The binder, a nanobody (VHH), covers a surface of a GIY-YIG nuclease family protein from Eubacteriales where a helix lies beside a strand and the C-terminal segment. This surface offers hydrophobic side chains, exposed backbone groups and a rim of charged residues.

Target sequence: MAYYTYIIRCEDDSLYTGITTDLTRRFAEHEGKGSKGAKYTASRRPIRFEAAWELPDRAHASKLEYRLKTLAKSDKELLIRGETPADLGLLPYTRIHIK

Starting binder sequence: EVQLLESGGGEVQPGGSLRLSCAASGFTLSSYSMSWYRQAPGKQREWVSVILRSGQLLYAESVKGRFTISRDNAKNTLYLQMSSLRAEDTAVYYCARTDPDSTFKGTDSWGQGTLVTVKP

Co-folded model of the target and the binder:
């Protein structure tokens, strides 16, 4: 089973970081009404994925998620543009191709 | 009744091309995020690509630059254009509809699949 760590941009230009086993369903949950998404995105409409990574298990996805959540927004913006901090390169991820 | 019917699978040589179709009925395809998955013999089903309701396209790294997801709203049909096919692409390919209001993982609608065989 593949695990994903992702960054979503919201309508107020903020960024939300999470993990999932299904990117399509997770985005739909963030878009939907009610409690299936996250509290953060319930009041902020998600507009797109900005970045996503596939990891081999939940532990690795959670490690990446934790590290991403500790980054300042400006560092996340660099990551979205393709610049990767060296310590993130030690995780066994494959970057998802977003168009 | 929601139905998804995949077609277009078959046997192909390495480096070849196929276009898969997923004809949708019982709903408007453009109102939902639509995905392709595949399952190779002895493997778990894996995600391949999605077109979100917004039109954003995502691809697994393994198919980057070789596969293109698209939809034709007038025909209510989802497509997967596959090129530069490899033996590793041999699988049953499924299309799926994601319902944003579903309360359960895996309650989305799925097709029955179409077999793609890339000869060694």
């Amino acid at each position: 089973m593949a695990y994903y760590t992702y960054i979503i941009r919201c309508e107020d230009d903020s960024l939300y970081t999470g993990i999932t086993t299904d990117l399509t369903r997770r985005f739909a949950e963030h878009e939907g009404k009610g409690s299936k998404g996250a509290k953060y995105t319930a009041s902020r409409r998600p507009i797109r994925f900005e970045a996503a990574w596939e990891l081999p298990d939940r532990a690795h996805a959670s490690k990446l998620e934790y590290r991403l959540k500790t980054l300042a927004k400006s560092d996340k913006e660099l990551l979205i543009r393709g610049e990767t901090p060296a310590d993130l390169g030690l995780l066994p991820y494959t970057r998802i191709h977003i168009k | 009744e929601v139905q998804l019917l995949e077609s277009g699978g078959g046997e192909v040589q390495p480096g070849g091309s196929l276009r898969l179709s997923c004809a949708a009925s019982g709903f408007t395809l453009s109102s939902y995020s639509m995905s392709w998955y595949r399952q190779a013999p002895g493997k778990q089903r894996e995600w391949v690509s999605v077109i979100l309701r917004s039109g954003q396209l995502l691809y697994a790294e393994s198919v980057k630059g070789r596969f293109t997801i698209s939809r034709d709203n007038a025909k209510n049909t989802l497509y997967l254009q596959m090129s530069s096919l490899r033996a590793e692409d041999t699988a049953v390919y499924y299309c799926a509809r994601t319902d944003p209001d579903s309360t359960f993982k895996g309650t989305d609608s799925w097709g029955q699949g179409t077999l793609v065989t890339v000869k060694p």

All structures and binding changes here are computed predictions, not laboratory measurements. Numbering is sequential along each chain and follows no antibody scheme.

In the starting design, binder CDR2 rests against target Phe27, Phe49, Ile96 and Ile98 and pairs with the backbone of target His97 and Lys99. CDR1 and CDR3 meet the helix around target Thr24, and the framework adds further contacts. Each candidate is made from the best design so far and compared with it.

The first candidate, D101S, changes a CDR3 aspartate that grazes target Gly32 and Lys33. In this variant, predicted recognition of the target is poorer. The serine cannot be placed reliably, and the aspartate's faint contacts do not explain the loss.

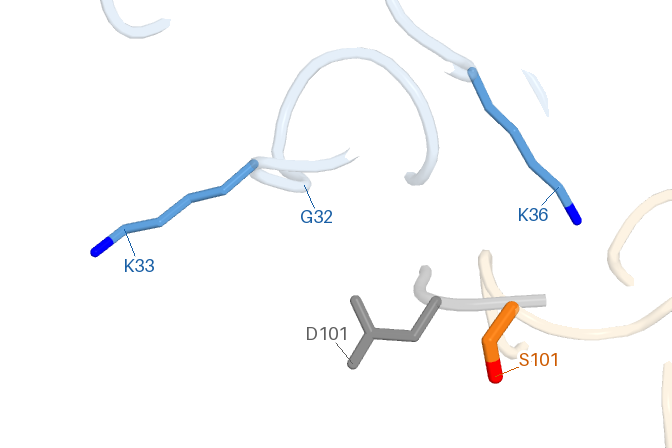
D101S near target Gly32, Lys33 and Lys36, with the old side chain gray, the new one orange and target residues blue. Throughout, dashed lines are the polar contacts of just the one model drawn; only those that persist from model to model count as bonds in the text.

L57D replaces a CDR2 leucine whose backbone hydrogen-bonds to that of target Lys99. The computed binding verdict is unfavorable, and no well-defined complex emerges. Aspartate has the same backbone groups but is a poor strand former, so it may unsettle the extended conformation that the pairing needs.

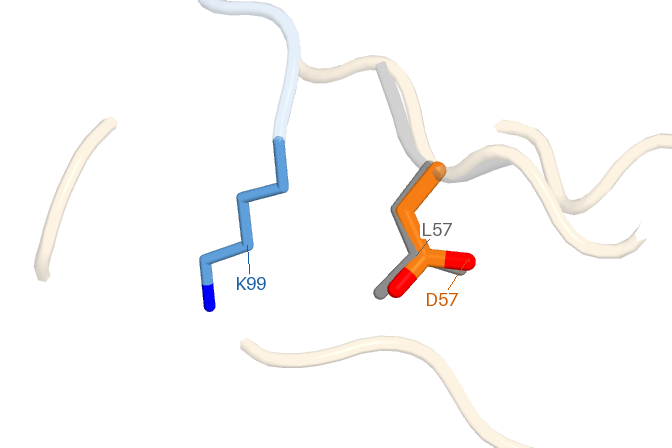
L57D beside target Lys99.

T107A alters a CDR3 threonine that has no persistent contact with the target. Once it is in the sequence, affinity is expected to be lower. The binding geometry becomes uncertain, and contacts offer no explanation, although an effect on loop shape is possible.

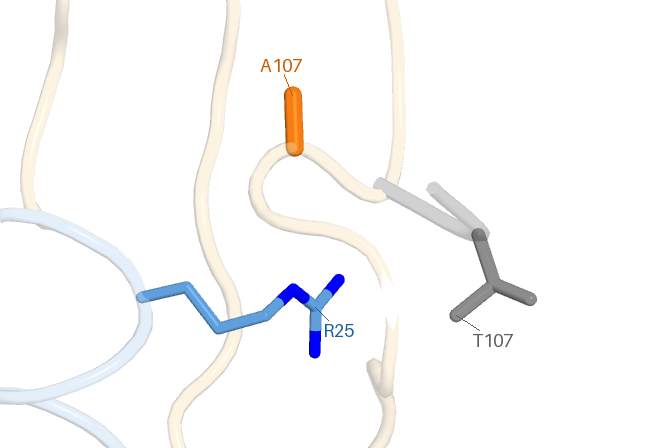
T107A near target Arg25, with the variant laid onto the earlier design's pose.

Q56G removes a CDR2 side chain that lies against target Arg48, Phe49 and Ile98 and hydrogen-bonds to the Phe49 backbone. The variant is modelled as a compromised binder, with no dependable placement. Glycine can supply neither the packing nor the side-chain bond, which probably accounts for the result.

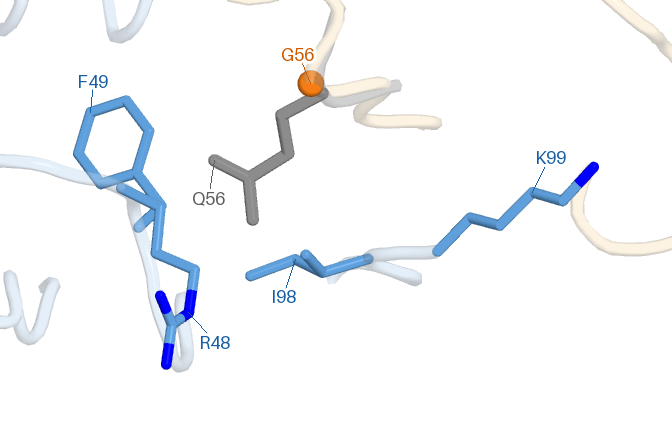
Q56G with target Arg48, Phe49, Ile98 and Lys99.

Q56I exchanges the same glutamine, with its packing and its bond to target Phe49, for a branched hydrocarbon. If it is made, the binder is predicted to bind worse. The new contacts are unresolved, but hydrophobic bulk apparently cannot substitute for glutamine's reach and amide tip.

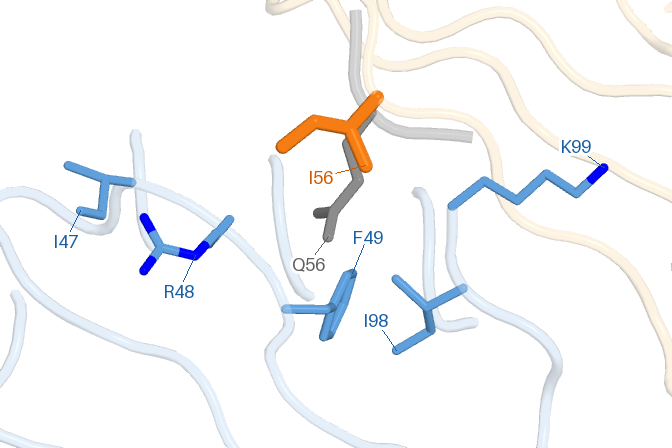
Q56I laid onto the earlier design's pose, with target Ile47, Arg48, Phe49, Ile98 and Lys99.

L52V shortens a CDR2 leucine that sits against target Phe27 and Phe49. Modelled recognition is poorer in this variant, and its position on the target is uncertain. Valine is also hydrophobic, but probably too short to reach the aromatic rings as well.

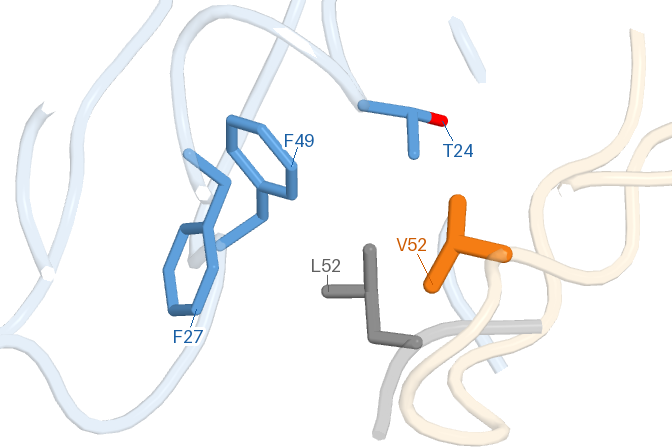
L52V with target Thr24, Phe27 and Phe49.

S54D puts a charge in place of a CDR2 serine that brushes target Ile47. The predicted verdict is unfavorable, with no reliable set of new contacts. A carboxylate may be poorly accommodated here, since it is costly to desolvate and cannot donate a hydrogen bond to nearby backbone carbonyls.

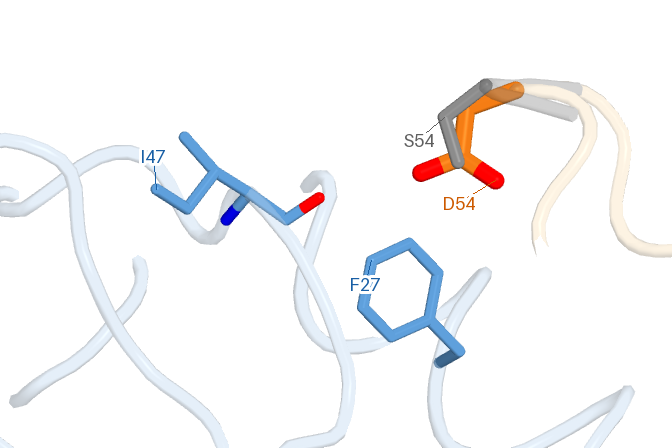
S54D near target Phe27 and Ile47.

V50H replaces a CDR2 valine that rests on target Thr24. With histidine in the sequence, computed affinity is lower and the complex is ill defined. The larger, more polar ring probably crowds a space that valine fits.

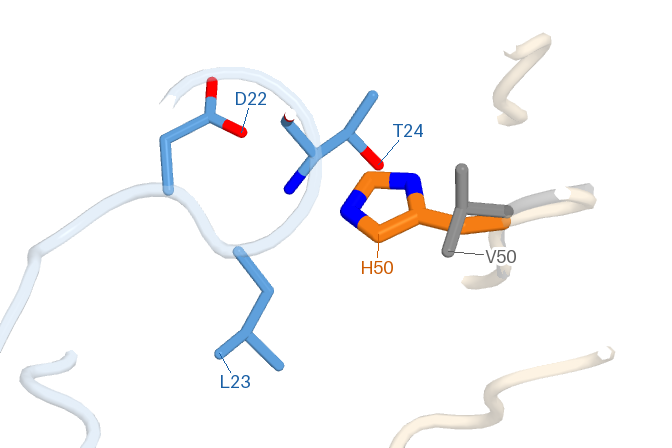
V50H with target Asp22, Leu23 and Thr24.

T103P+F104G changes neighboring CDR3 residues: the threonine only grazes target Lys36, and the phenylalanine has no lasting target contact. The variant behaves as an improved binder in the prediction, and both mutations are carried forward. Binder Pro103 lies against target Glu29, while Gly104 lightly touches target Glu29 and Lys36. A proline-glycine pair may favor a turn that suits the helix surface, but neither mutation can be credited alone.

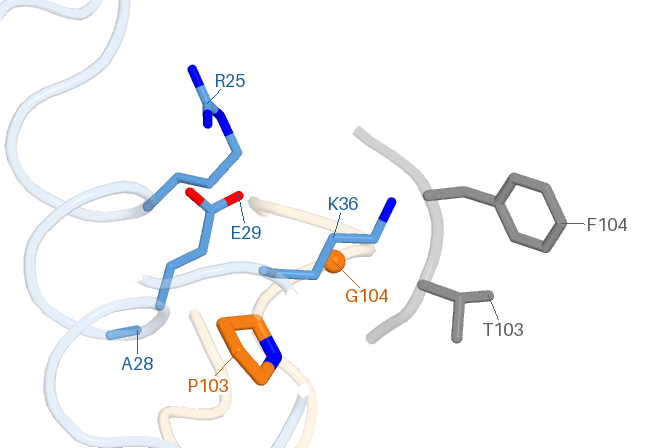
T103P+F104G with target Arg25, Ala28, Glu29 and Lys36, the old binder laid onto the new pose.

T107P revisits binder Thr107, which now makes marginal contact with target Asp22. With this mutation the binder is predicted to bind better, and it becomes the best design so far. Proline touches Asp22 just as lightly, but contacts shift elsewhere. Binder Leu52, Tyr59 and Pro103 gain packing against target Thr24, His97 and Arg25, respectively. Hydrogen bonds from binder Ser35 to target Thr24 and from binder Glu61 to target His97 are lost, as is the contact of binder Leu58 with target Ile98. The benefit is probably indirect, perhaps through a stiffer CDR3, which alanine would not provide.

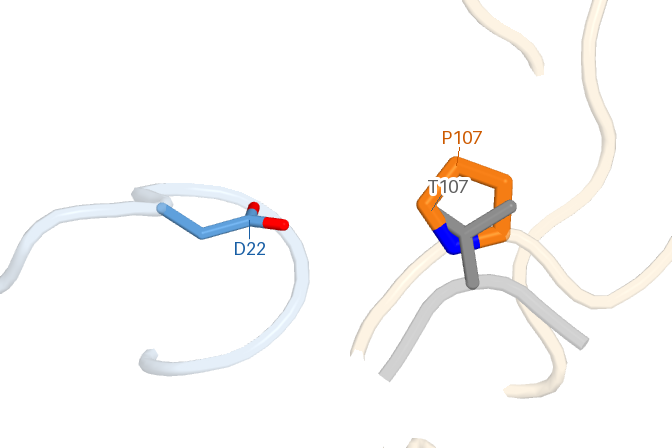
T107P beside target Asp22.

Y59N replaces a CDR2 tyrosine that pairs with the backbone of target His97 and packs against His97 and Lys99. Predicted recognition is far poorer in this variant, which has no settled placement. The ring may be needed to support the backbone pairing next to it.

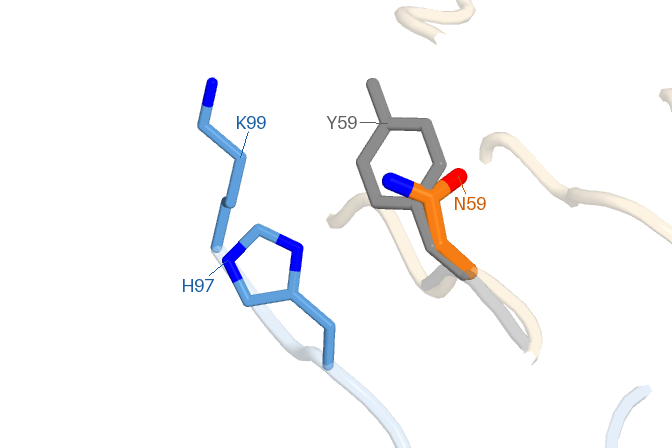
Y59N with target His97 and Lys99.

S33T+Y59H combines a change at a CDR1 serine that skims target Thr24 with a smaller ring at the tyrosine contacting target His97 and Lys99. The computed verdict is strongly unfavorable, and the new contacts cannot be assigned. Histidine may pack less well than tyrosine, though the threonine could also contribute.

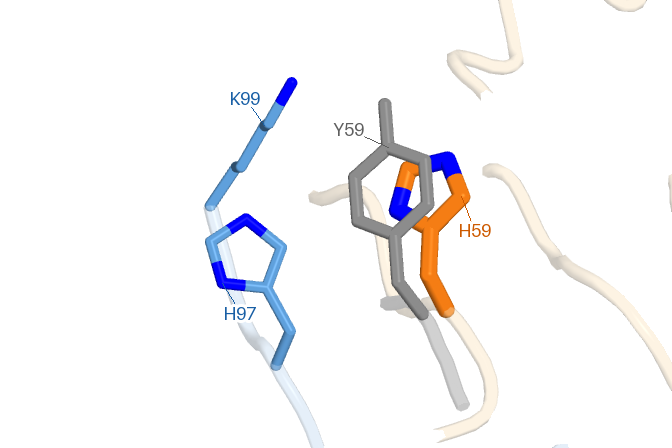
The Y59H mutation beside target His97 and Lys99.

L52Y+K105S enlarges the leucine lying on target Thr24, Phe27 and Phe49 and shortens a CDR3 lysine that now only brushes target Asp22 and Arg25. Once both are present, expected affinity is far lower, with no trustworthy binding geometry. Tyrosine may overfill the leucine's site, but its effect cannot be separated from the loss of the lysine.

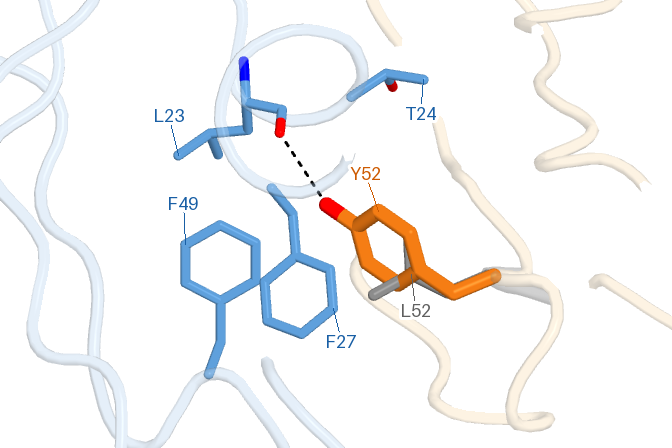
L52Y among target Leu23, Thr24, Phe27 and Phe49.

Y59Q+G104R replaces the tyrosine on target His97 and Lys99, along with the CDR3 glycine that lightly touches target Arg25 and Glu29. The variant is modelled as a severely compromised binder whose contacts are uncertain. Loss of the ring is a plausible cause, and arginine could also strain the turn or repel target Arg25.

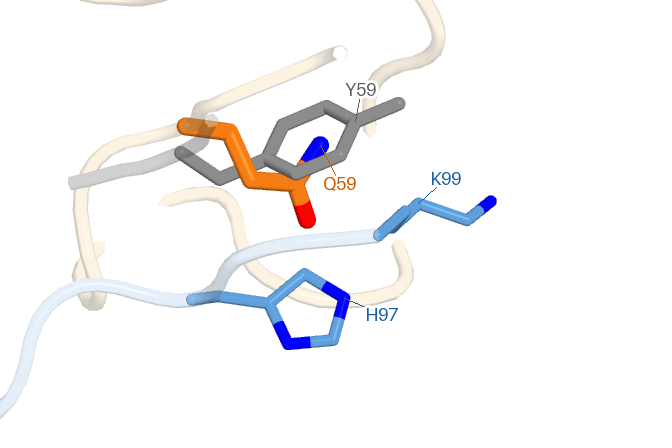
Y59Q next to target His97 and Lys99.

Q56L+Y59T alters both the glutamine bonded to target Phe49 and the tyrosine paired with target His97. If both mutations are made, the binder is predicted to bind far worse, without a clear orientation. The amide and the ring disappear together, so either loss or both may be responsible.

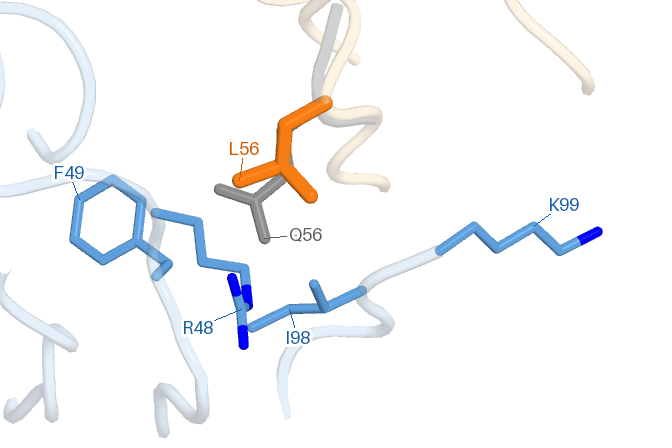
Q56L with target Arg48, Phe49, Ile98 and Lys99, the variant laid onto the earlier design's pose.

L58I substitutes an isomer for the CDR2 leucine that contacts target Phe49 and Ile96. In this variant, computed recognition is far poorer and the interface is unresolved. Size and hydrophobicity hardly change, which suggests that branching next to the backbone is the wrong shape for this site.

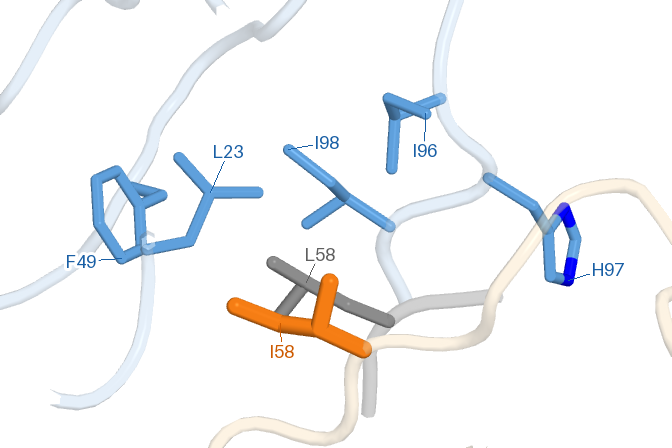
L58I among target Leu23, Phe49, Ile96, His97 and Ile98.

Y59R places a long, positively charged side chain where tyrosine lies along target His97 and Lys99. The predicted verdict is strongly unfavorable, and arginine's contacts are undetermined. Repulsion from the target lysine is possible, but loss of the tyrosine ring is what every variant at this position shares.

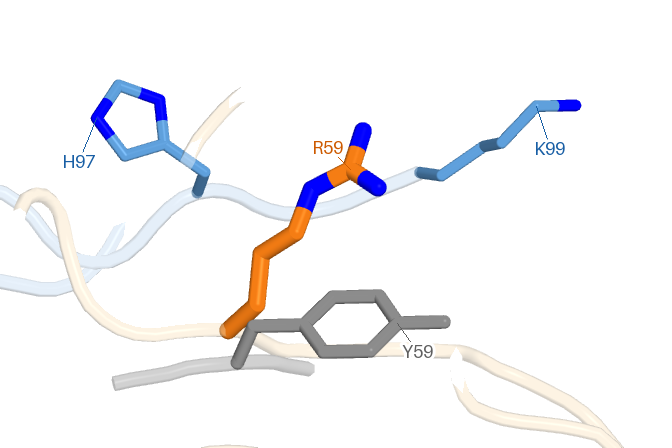
Y59R with target His97 and Lys99.

S54M+G104E changes the serine that grazes target Ile47 and the glycine that grazes target Arg25 and Glu29. With the pair in the sequence, modelled affinity is far lower. Binder Met54 makes only faint contact with target Glu31 and Arg45, as does binder Glu104 with target Arg25, Glu29 and Lys36. These contacts do not explain so large a drop, although losing glycine's flexibility might contribute.

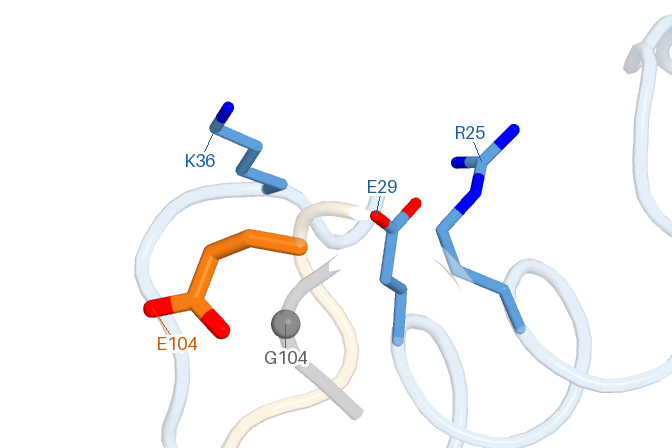
G104E near target Arg25, Glu29 and Lys36.

S54N introduces an amide at the same serine, in light contact with target Ile47. The variant behaves as an improved binder in the prediction and is retained. Binder Asn54 hydrogen-bonds to the backbone of target Ile47. Binder Leu58 regains target Ile98, and binder Glu61 packs against and hydrogen-bonds to target His97, while binder Tyr59 loses its packing on that histidine. The contrast with aspartate, tested in an earlier background, suggests that this site prefers a neutral hydrogen-bond donor.

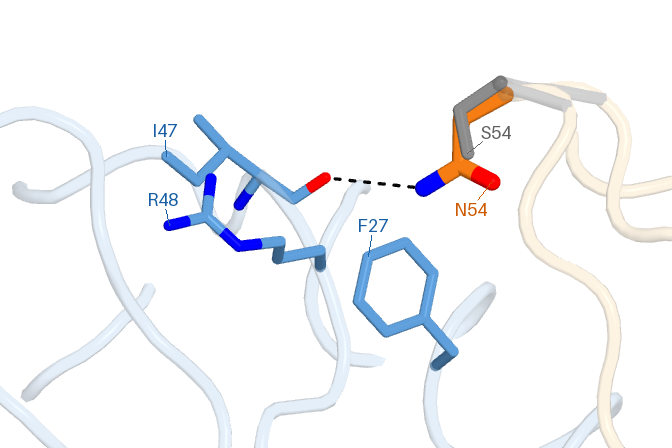
S54N with target Phe27, Ile47 and Arg48.

The highest-ranked design is S54N+T103P+F104G+T107P. It is predicted to bind far better than the starting design, and its interface is modelled with confidence.

Final binder sequence: EVQLLESGGGEVQPGGSLRLSCAASGFTLSSYSMSWYRQAPGKQREWVSVILRNGQLLYAESVKGRFTISRDNAKNTLYLQMSSLRAEDTAVYYCARTDPDSPGKGPDSWGQGTLVTVKP

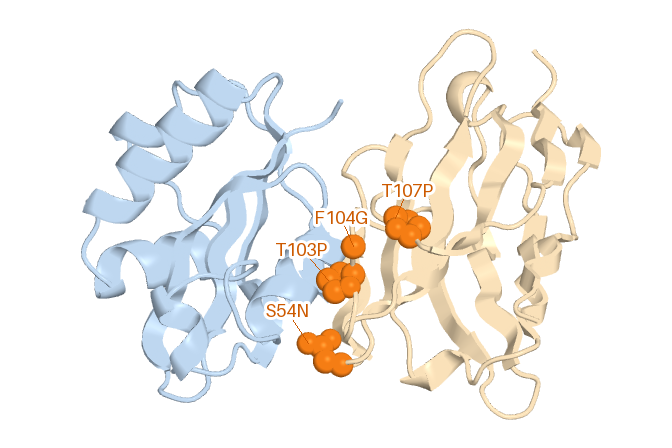
The whole final complex, with the target pale blue, the binder pale orange and side chains that differ from the start as orange spheres.

For this target, the predictions favor an interface carried by CDR2. Binder Leu57 and Tyr59 pair with the backbone of target Lys99 and His97, while the amides of binder Asn54 and Gln56 bond to the backbone of target Ile47 and Phe49. Leucines at binder positions 52 and 58 cover the hydrophobic patch around target Phe49, and a compact valine at position 50 suits target Thr24. Framework residues Trp47, Glu61 and Lys64 extend the contact along the target's C-terminal segment. In CDR3, the preference is for the Pro103-Gly104 pair against the target helix, together with Pro107, probably for the loop shape they give.

The predictions disfavor aspartate at binder positions 54 and 57, histidine at 50, a change of leucine shape at 52 or 58, and the tested replacements of Gln56, Tyr59 and Asp101. Long, charged residues at binder position 104 are also suspect, although they appear only alongside other mutations. Overall, the favored binder keeps the closely fitted CDR2 core intact, adds a neutral hydrogen bond at its edge and adjusts CDR3 to the helix.